Student: The target is an MmcQ/YjbR family DNA-binding protein from Opitutaceae: MAATLTLVRRLALALPEVTERLCHGTPTFYVRKKLMLRMWEDGETLVCKLPMELRDTLIDEAPDVFSTTDHYRDYPTVLINLNAVSPSVLATRITAAWREVAPAKLVAQHPTLST

The starting antibody Fv is: VH: QVQLQESGPGLVAPSQSLSITCTVSGFSLTSSVVNWVRQPPGKGLEWLGMIRYDGSTAYNSALKSRLSISKDNSKSQVFLKMNSLHTDDTARYYCARSTAKGMAYWGQGTTVTVSS VL: DIVLTQSPASLSASVGETVTITCRASGNVYIAVAWYQQKQGKSPQLLVYYAFLLADGVPSRFSGSGSGTQYSLKINSLQPDDFGSYYCQHLKRPKTFGGGTKLEIK

In silico complex, binder last:
């Protein structure tokens, strides 16, 4: 089943101290005011924070799911095609984005999210 | 239904070249990544290389000088070529498709014996 | 290149036992790790991807875990069908497999 913005919201807002607001007209998710996820206007593409060195690995494995553009070349993000990604992989990436962006003290307070 | 099937020469003499064809169905090579993996008798798996949707390749560092991977998108075929064969190249050769879930789809493999 | 050190190389166990196989990477692989089962004469079959997600049809008695450079596959309540060889793999370039673990009936 294809992922939707409803699923993105459910997964992201379940994480500690994640909030949603519009950024340039699209849903954007923050942990303590730091951006972790942002929707494109097409409603089908999710910008997701990750360690820069992991991006090529994900694109190598699943170019129909993961991509990037020249605009994002120098940012630690990957583009996720919501029409192609499984709910399990999406949940894994959203939790990892939270862990990447959240303060270390906050991450340490929630060891059950340590994957 | 995703399928991959390897076709190779069976027996090859040392110093010659190996050519194996992987014929795929149920997915497009223009949006996929295909890997080559081999397994010598009684030994473990060894990744040989891959070819990406755009035709770019990456290879096992130790074997790079002898390997060439190419494809024909219109025929749904991926090709492995290995030069300067040794008896140590005797193995079962697999092609496998990468997905967001790892190498989830494997061919049944083809055995290549390098012997005079 | 990242090297995976898989242990043990072989393991004997009885039906009903719980076993754990480990895979140590020489560098951070960021949970980009898969586990495969291979039965004699067959192609490898994916068990686990992204260190802990089960592939379709894999029973819940299999579980993967780990982060950074340390990863494990655990098999609870071994069944006769579980005997065979197991391989870890990382997905960074160039990809590599661990050396394998042969799981035999005791």
């Amino acid at each position: 089943m294809a992922a939707t913005l409803t699923l993105v919201r459910r997964l992201a807002l379940a994480l500690p101290e994640v909030t949603e607001r519009l950024c340039h007209g699209t849903p954007t998710f923050y942990v303590r005011k730091k951006l972790m996820l942002r929707m494109w206007e097409d409603g089908e593409t999710l910008v997701c924070k990750l360690p820069m060195e992991l991006r090529d690995t994900l694109i190598d494995e699943a170019p129909d799911v993961f991509s990037t553009t020249d605009h994002y070349r120098d940012y630690p993000t990957v583009l996720i095609n919501l029409n192609a990604v499984s709910p399990s992989v999406l949940a894994t990436r959203i939790t990892a984005a939270w862990r990447e962006v959240a303060p270390a003290k906050l991450v340490a307070q929630h060891p059950t999210l340590s994957t | 239904q995703v399928q991959l099937q390897e076709s190779g020469p069976g027996l090859v003499a040392p110093s010659q070249s190996l050519s194996i064809t992987c014929t795929v169905s149920g997915f497009s090579l223009t949006s996929s990544v295909v890997n080559w993996v081999r397994q010598p008798p009684g030994k473990g798996l060894e990744w040989l290389g891959m070819i990406r949707y755009d035709g770019s390749t990456a290879y096992n560092s130790a074997l790079k000088s002898r390997l060439s991977i190419s494809k024909d998108n219109s025929k749904s075929q991926v090709f492995l070529k290995m030069n300067s064969l040794h008896t140590d190249d005797t193995a079962r050769y697999y092609c496998a498709r990468s997905t967001a879930k790892g190498m989830a789809y494997w061919g049944q493999g083809t055995t290549v014996t390098v012997s005079s | 290149d990242i090297v995976l050190t898989q242990s043990p190389a072989s393991l004997s166990a009885s039906v009903g036992e719980t076993v754990t196989i480990t895979c140590r990477a020489s560098g951070n692989v960021y949970i980009a790790v898969a586990w495969y089962q291979q039965k004699q004469g067959k192609s490898p079959q994916l068990l686990v991807y992204y260190a802990f997600l089960l592939a379709d049809g894999v029973p819940s008695r299999f579980s993967g875990s780990g982060s950074g450079t340390q990863y494990s596959l655990k098999i609870n309540s071994l069944q006769p069908d579980d005997f065979g060889s197991y391989y870890c793999q990382h997905l960074k370039r160039p990809k590599t497999f661990g050396g394998g673990t042969k799981l035999e009936i005791k």

Where do they meet?

Tutor: Mainly along the target's acidic stretch from E53 to P63. I mark antibody residues HC (heavy chain) or LC (light chain), numbered sequentially along each; unmarked residues are the target's. HC R52 and LC R93 form salt bridges with D60, and LC K95 forms one with E61. All structures and binding changes here are a model's predictions, not observations.

Student: With the starting design as the reference, what about HC S to Y at position 32, plus LC K to F at position 92?

Tutor: The pair ranks far lower. HC S32 has no steady target contact, and LC K92 only grazes E53 and T57. The variant cannot be placed reliably, so neither swap can be singled out.

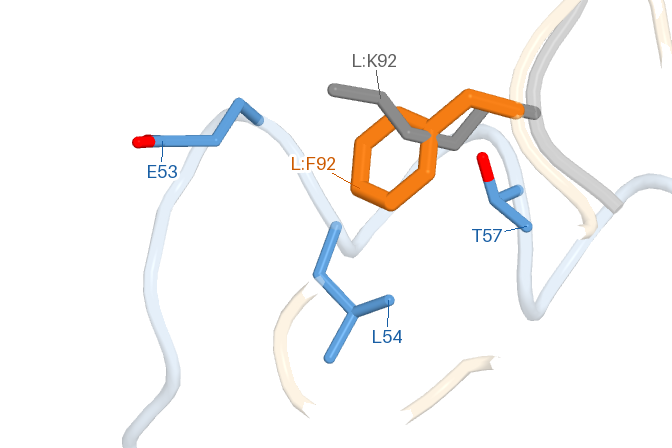
LC K to F at position 92 near E53, L54 and T57, with the old side chain gray, the new orange and the target blue. The close-ups each come from a single predicted structure, whose polar contacts are dashed; the discussion ignores those that don't recur across predictions.

Student: And HC S to Y at position 32 alone?

Tutor: It is predicted to be very harmful, again with no reliable pose. This swap could account for the previous result by itself; perhaps the ring crowds its own loop, CDR-H1.

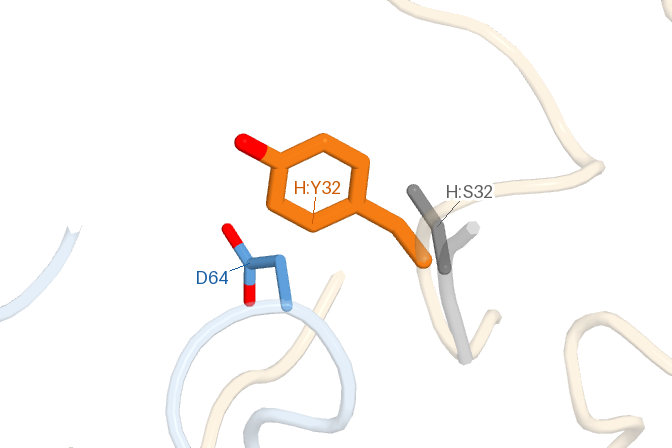
HC S to Y at position 32 near D64, overlaid on the reference's pose.

Student: HC K to H at position 101, with LC L to A at position 91?

Tutor: Predicted affinity decreases sharply. In the reference, HC K101 brushes S86 and LC L91 rests against E61. Alanine may give up that contact, but the new arrangement is uncertain.

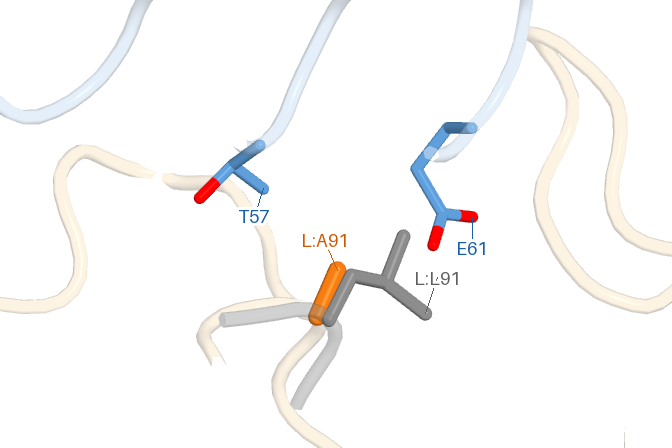
LC L to A at position 91 near T57 and E61.

Student: What does LC Y to W at position 30 do?

Tutor: It underperforms in silico. LC Y30, in CDR-L1, lies against P51, E53 and L54 and hydrogen-bonds to E53. Tryptophan yields no trustworthy pose, so being aromatic seems insufficient here.

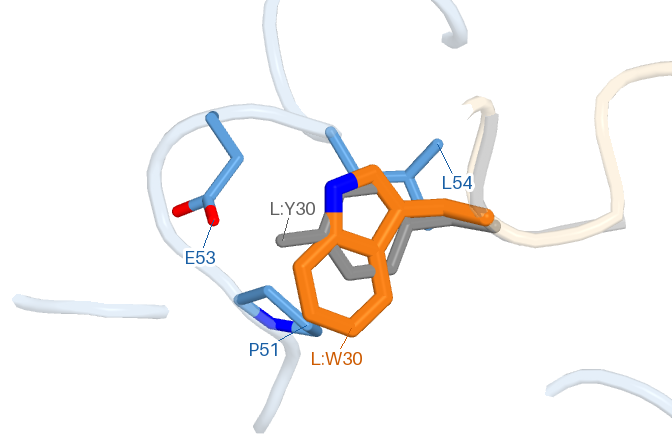
LC Y to W at position 30 near P51, E53 and L54.

Student: HC S to R at position 98, and LC Y to D at position 50?

Tutor: That trial comes out far behind in the prediction. HC S98 hydrogen-bonds to E61, while LC Y50 touches L58 and V89. Aspartate may suit those greasy neighbours poorly, and arginine may be too long, though no dependable structure confirms either.

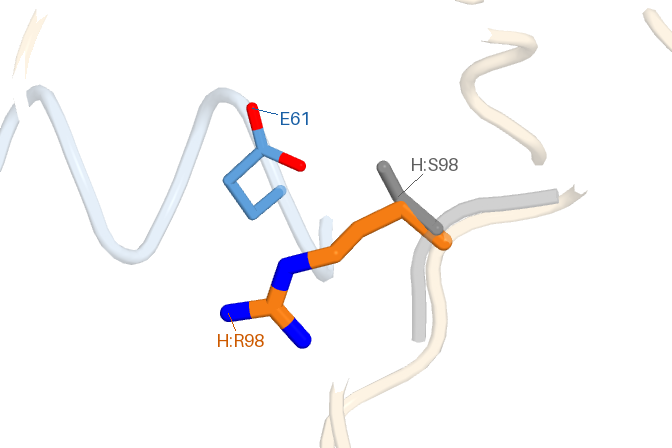
HC S to R at position 98 near E61.

Student: How about HC S to A at position 31, with LC Y to G at position 30?

Tutor: It ranks much lower, and its placement is unresolved. HC S31 only skims P63 and D64, so I suspect the loss of the LC Y30 ring, though the swaps are not separated.

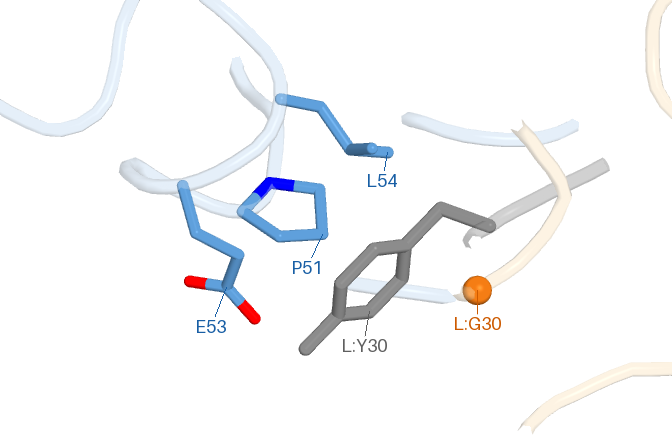
LC Y to G at position 30 near P51, E53 and L54.

Student: LC I to Q at position 31, together with LC K to F at position 92?

Tutor: Predicted affinity increases, and this becomes the reference. LC I31 hardly reaches T92 and R93, whereas LC Q31 hydrogen-bonds to the T115 backbone. LC F92 settles against L54 and T57, nonpolar contact that lysine scarcely offers. Either swap could explain the gain, which comes despite LC Y30 losing its hydrogen bond to E53.

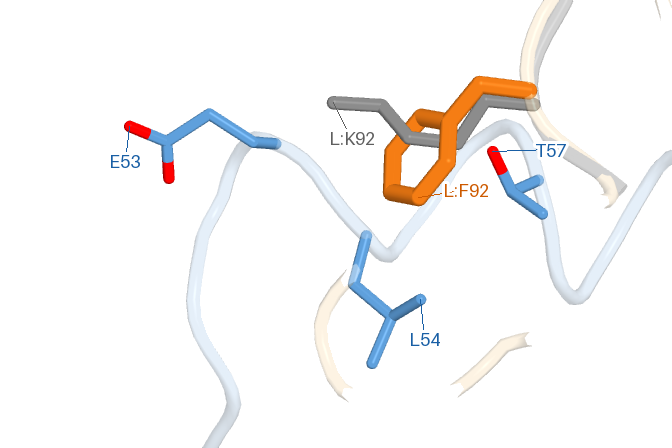
LC K to F at position 92 near E53, L54 and T57.

Student: HC Y to F at position 53, plus LC A to G at position 32?

Tutor: Together they are predicted to be very harmful. HC Y53 touches I59 and P63; phenylalanine keeps only P63. LC G32 loses alanine's faint contact with L54, and LC Y30 also leaves L54. Glycine may loosen CDR-L1.

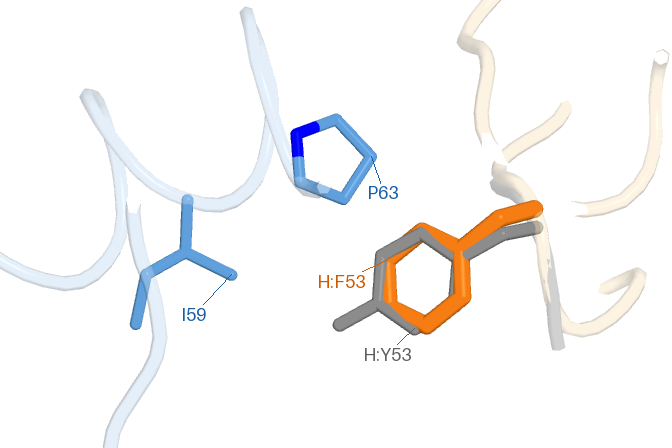
HC Y to F at position 53 near I59 and P63.

Student: HC T to Q at position 99, with LC Y to E at position 30?

Tutor: This underperforms badly in silico, with no credible pose. HC T99 makes a backbone-to-backbone hydrogen bond with E61, which may depend on loop shape. LC E30 would replace a well-seated ring with a negative charge beside E53.

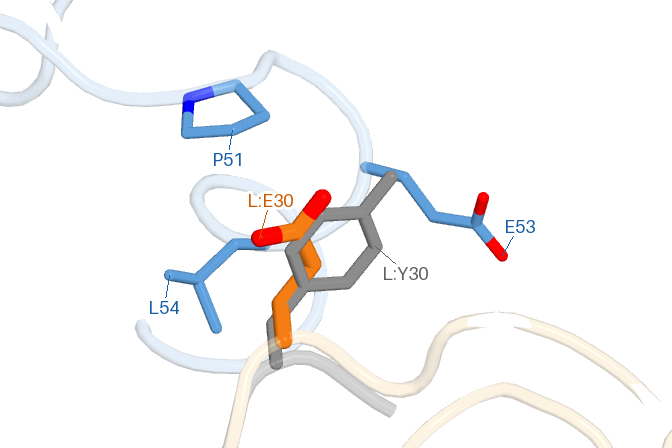
LC Y to E at position 30 near P51, E53 and L54.

Student: What about LC Y to N at position 30 and LC A to L at position 32?

Tutor: They come out behind in the prediction. LC L32 reaches L54 and T57, more than alanine does, but LC N30 keeps only L54, giving up P51 and E53. The added contact apparently does not compensate.

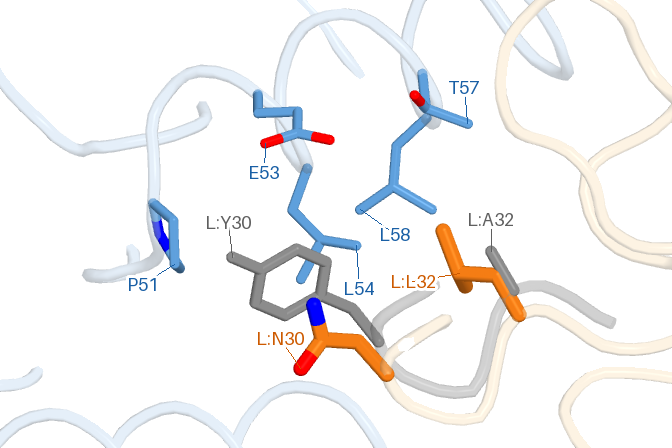
LC Y to N at position 30 and A to L at position 32 near P51, E53, L54, T57 and L58.

Student: HC M to H at position 50, and HC S to H at position 98?

Tutor: The variant ranks lower. HC H98 preserves serine's hydrogen bond and contact with E61, but HC H50 loses methionine's hold on D60. That loss is the likelier cause.

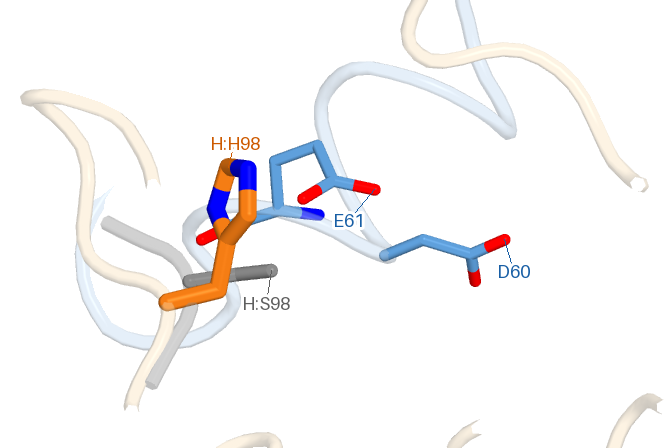
HC S to H at position 98 near D60 and E61.

Student: HC A to E at position 100?

Tutor: It outperforms the reference in silico and replaces it. Alanine, in CDR-H3, only brushes E61, A62, F66 and V89. Glutamate lies against V65, V85 and V89 and hydrogen-bonds to S86, including its backbone. The valines plausibly shelter its carbon stem while S86 satisfies its carboxylate. LC F92 also gains contact with E53.

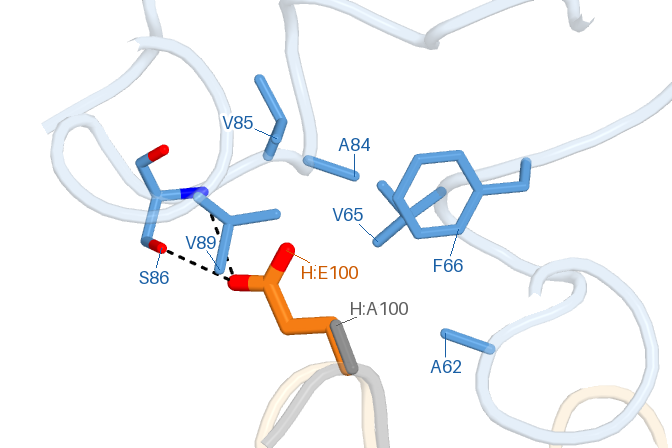
HC A to E at position 100 near A62, V65, F66, A84, V85, S86 and V89.

Student: HC E to W at position 100, with LC L to H at position 91?

Tutor: Predicted affinity decreases steeply, and no firm pose emerges. Tryptophan cannot accept hydrogen bonds from S86 as glutamate does, and histidine may disturb the contact LC L91 makes with E61.

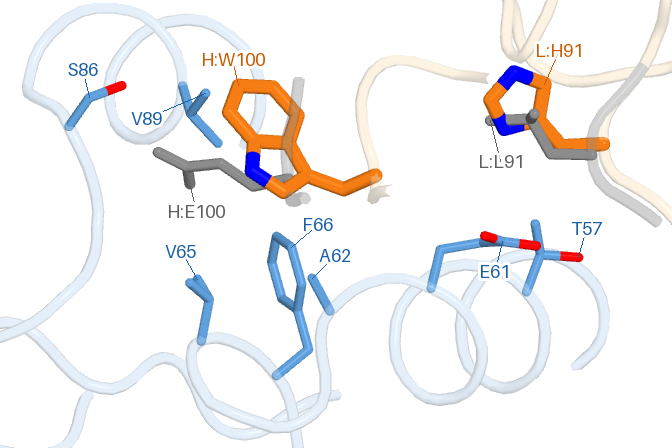
HC E to W at position 100 and LC L to H at position 91 near T57, E61, A62, V65, F66, S86 and V89.

Student: And HC E to R at position 100 alone?

Tutor: It comes out far behind in the prediction. Its geometry is uncertain, but arginine is a longer side chain that donates hydrogen bonds, and the spot beside S86 seems to favor an acceptor.

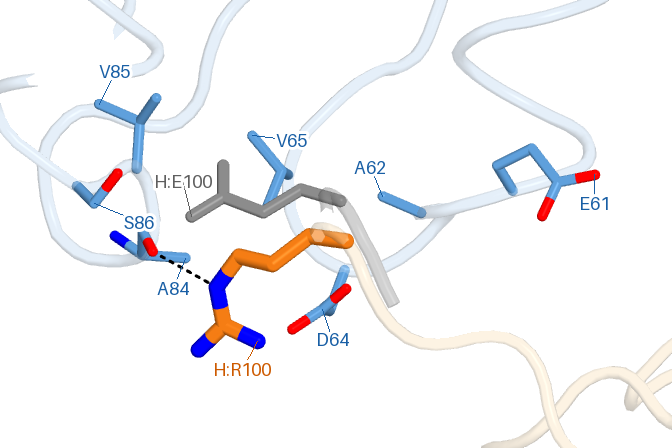
HC E to R at position 100 near E61, A62, D64, V65 and A84 to S86.

Student: LC F to E at position 92, plus LC K to H at position 95?

Tutor: They rank far lower, without a settled pose. The ring against E53, L54 and T57 becomes an acid, and mostly neutral histidine probably cannot sustain lysine's salt bridge with E61.

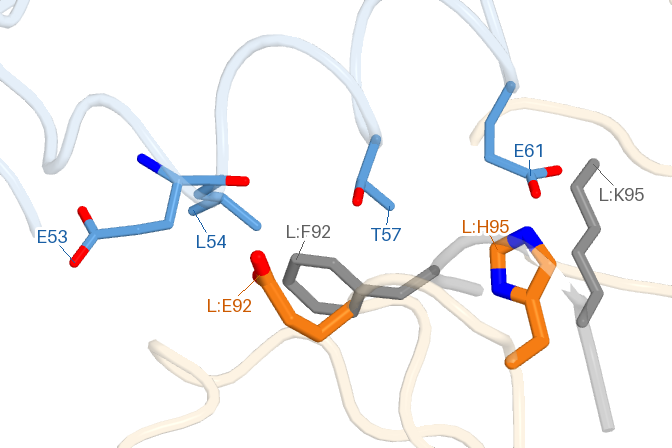
LC F to E at position 92 and K to H at position 95 near E53, L54, T57 and E61.

Student: HC Y to N at position 53, with LC L to S at position 91?

Tutor: This is predicted to be helpful and becomes the reference. HC N53 still touches P63. LC S91 keeps leucine's contact with E61 and adds a hydrogen bond, while HC S98 gains one to the E61 backbone. A hydroxyl plausibly suits that acid better, but the credit cannot be divided.

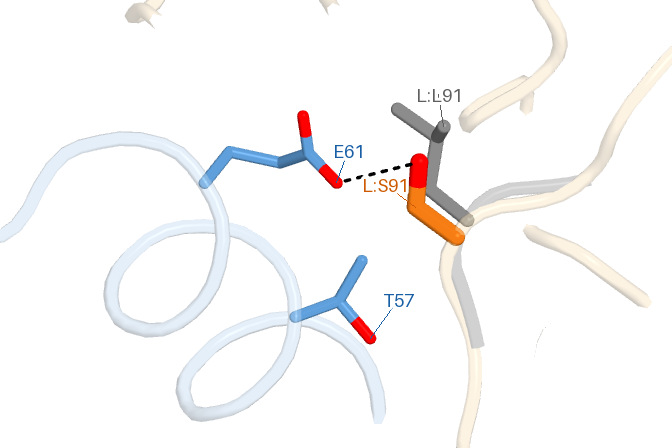
LC L to S at position 91 near T57 and E61.

Student: HC N to D at position 53, and HC S to I at position 98?

Tutor: They are predicted to be harmless, ranking about level, so the reference stays. HC D53 keeps P63. HC I98 touches E61 but loses the backbone hydrogen bond. LC K95 gains close contact with E61 as LC S91 loses it, perhaps an even trade.

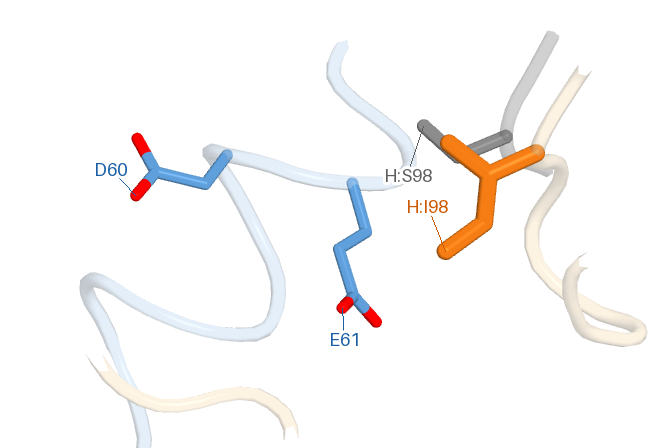
HC S to I at position 98 near D60 and E61.

Student: LC Y to W at position 50?

Tutor: Predicted affinity is essentially unchanged, and tyrosine stays. In this reference it lies against T92 and R93, hydrogen-bonding to the latter; tryptophan meets L54 and L58 instead. LC L53 picks up S88, while HC S98 loses its bond to the E61 backbone. Gains and losses seem to cancel.

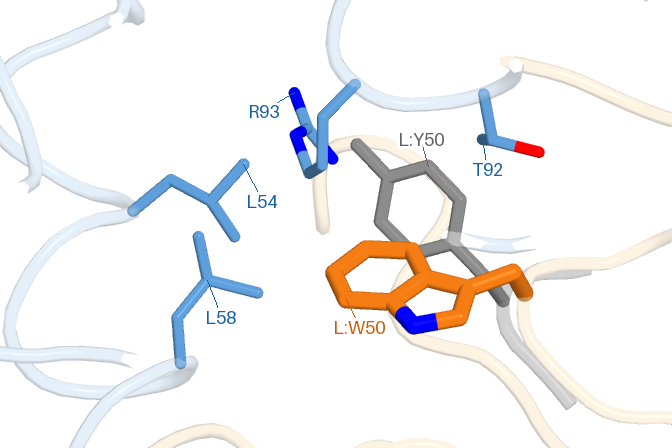
LC Y to W at position 50 near L54, L58, T92 and R93.

Student: Which design is best overall?

Tutor: The current reference, which ranks far higher than the start and has a confidently predicted interface. It carries HC N53 and E100, and LC Q31, S91 and F92: VH: QVQLQESGPGLVAPSQSLSITCTVSGFSLTSSVVNWVRQPPGKGLEWLGMIRNDGSTAYNSALKSRLSISKDNSKSQVFLKMNSLHTDDTARYYCARSTEKGMAYWGQGTTVTVSS VL: DIVLTQSPASLSASVGETVTITCRASGNVYQAVAWYQQKQGKSPQLLVYYAFLLADGVPSRFSGSGSGTQYSLKINSLQPDDFGSYYCQHSFRPKTFGGGTKLEIK

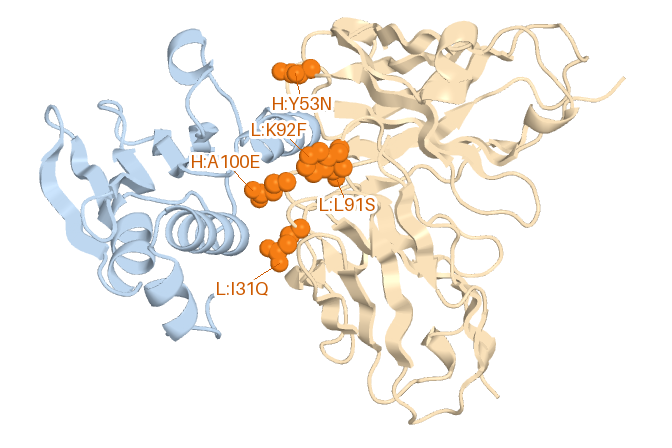
The final complex, target pale blue and antibody pale orange, with changed side chains as orange spheres.

Student: What does this target want from a binder?

Tutor: The predictions favor positive charges at HC R52, LC R93 and LC K95 facing D60 and E61, with HC M50 against D60 and a small hydroxyl at LC position 91. They favor tyrosine at LC position 30 and phenylalanine at LC position 92 over the surface around L54, and glutamate at HC position 100 reaching S86, the only gain traced to a single swap. HC positions 53 and 98 allow some variety, and LC position 50 accepts tyrosine or tryptophan. They argue against tyrosine at HC position 32, arginine at HC position 100 and replacing LC Y30, and, less directly, against acids at LC positions 50 and 92.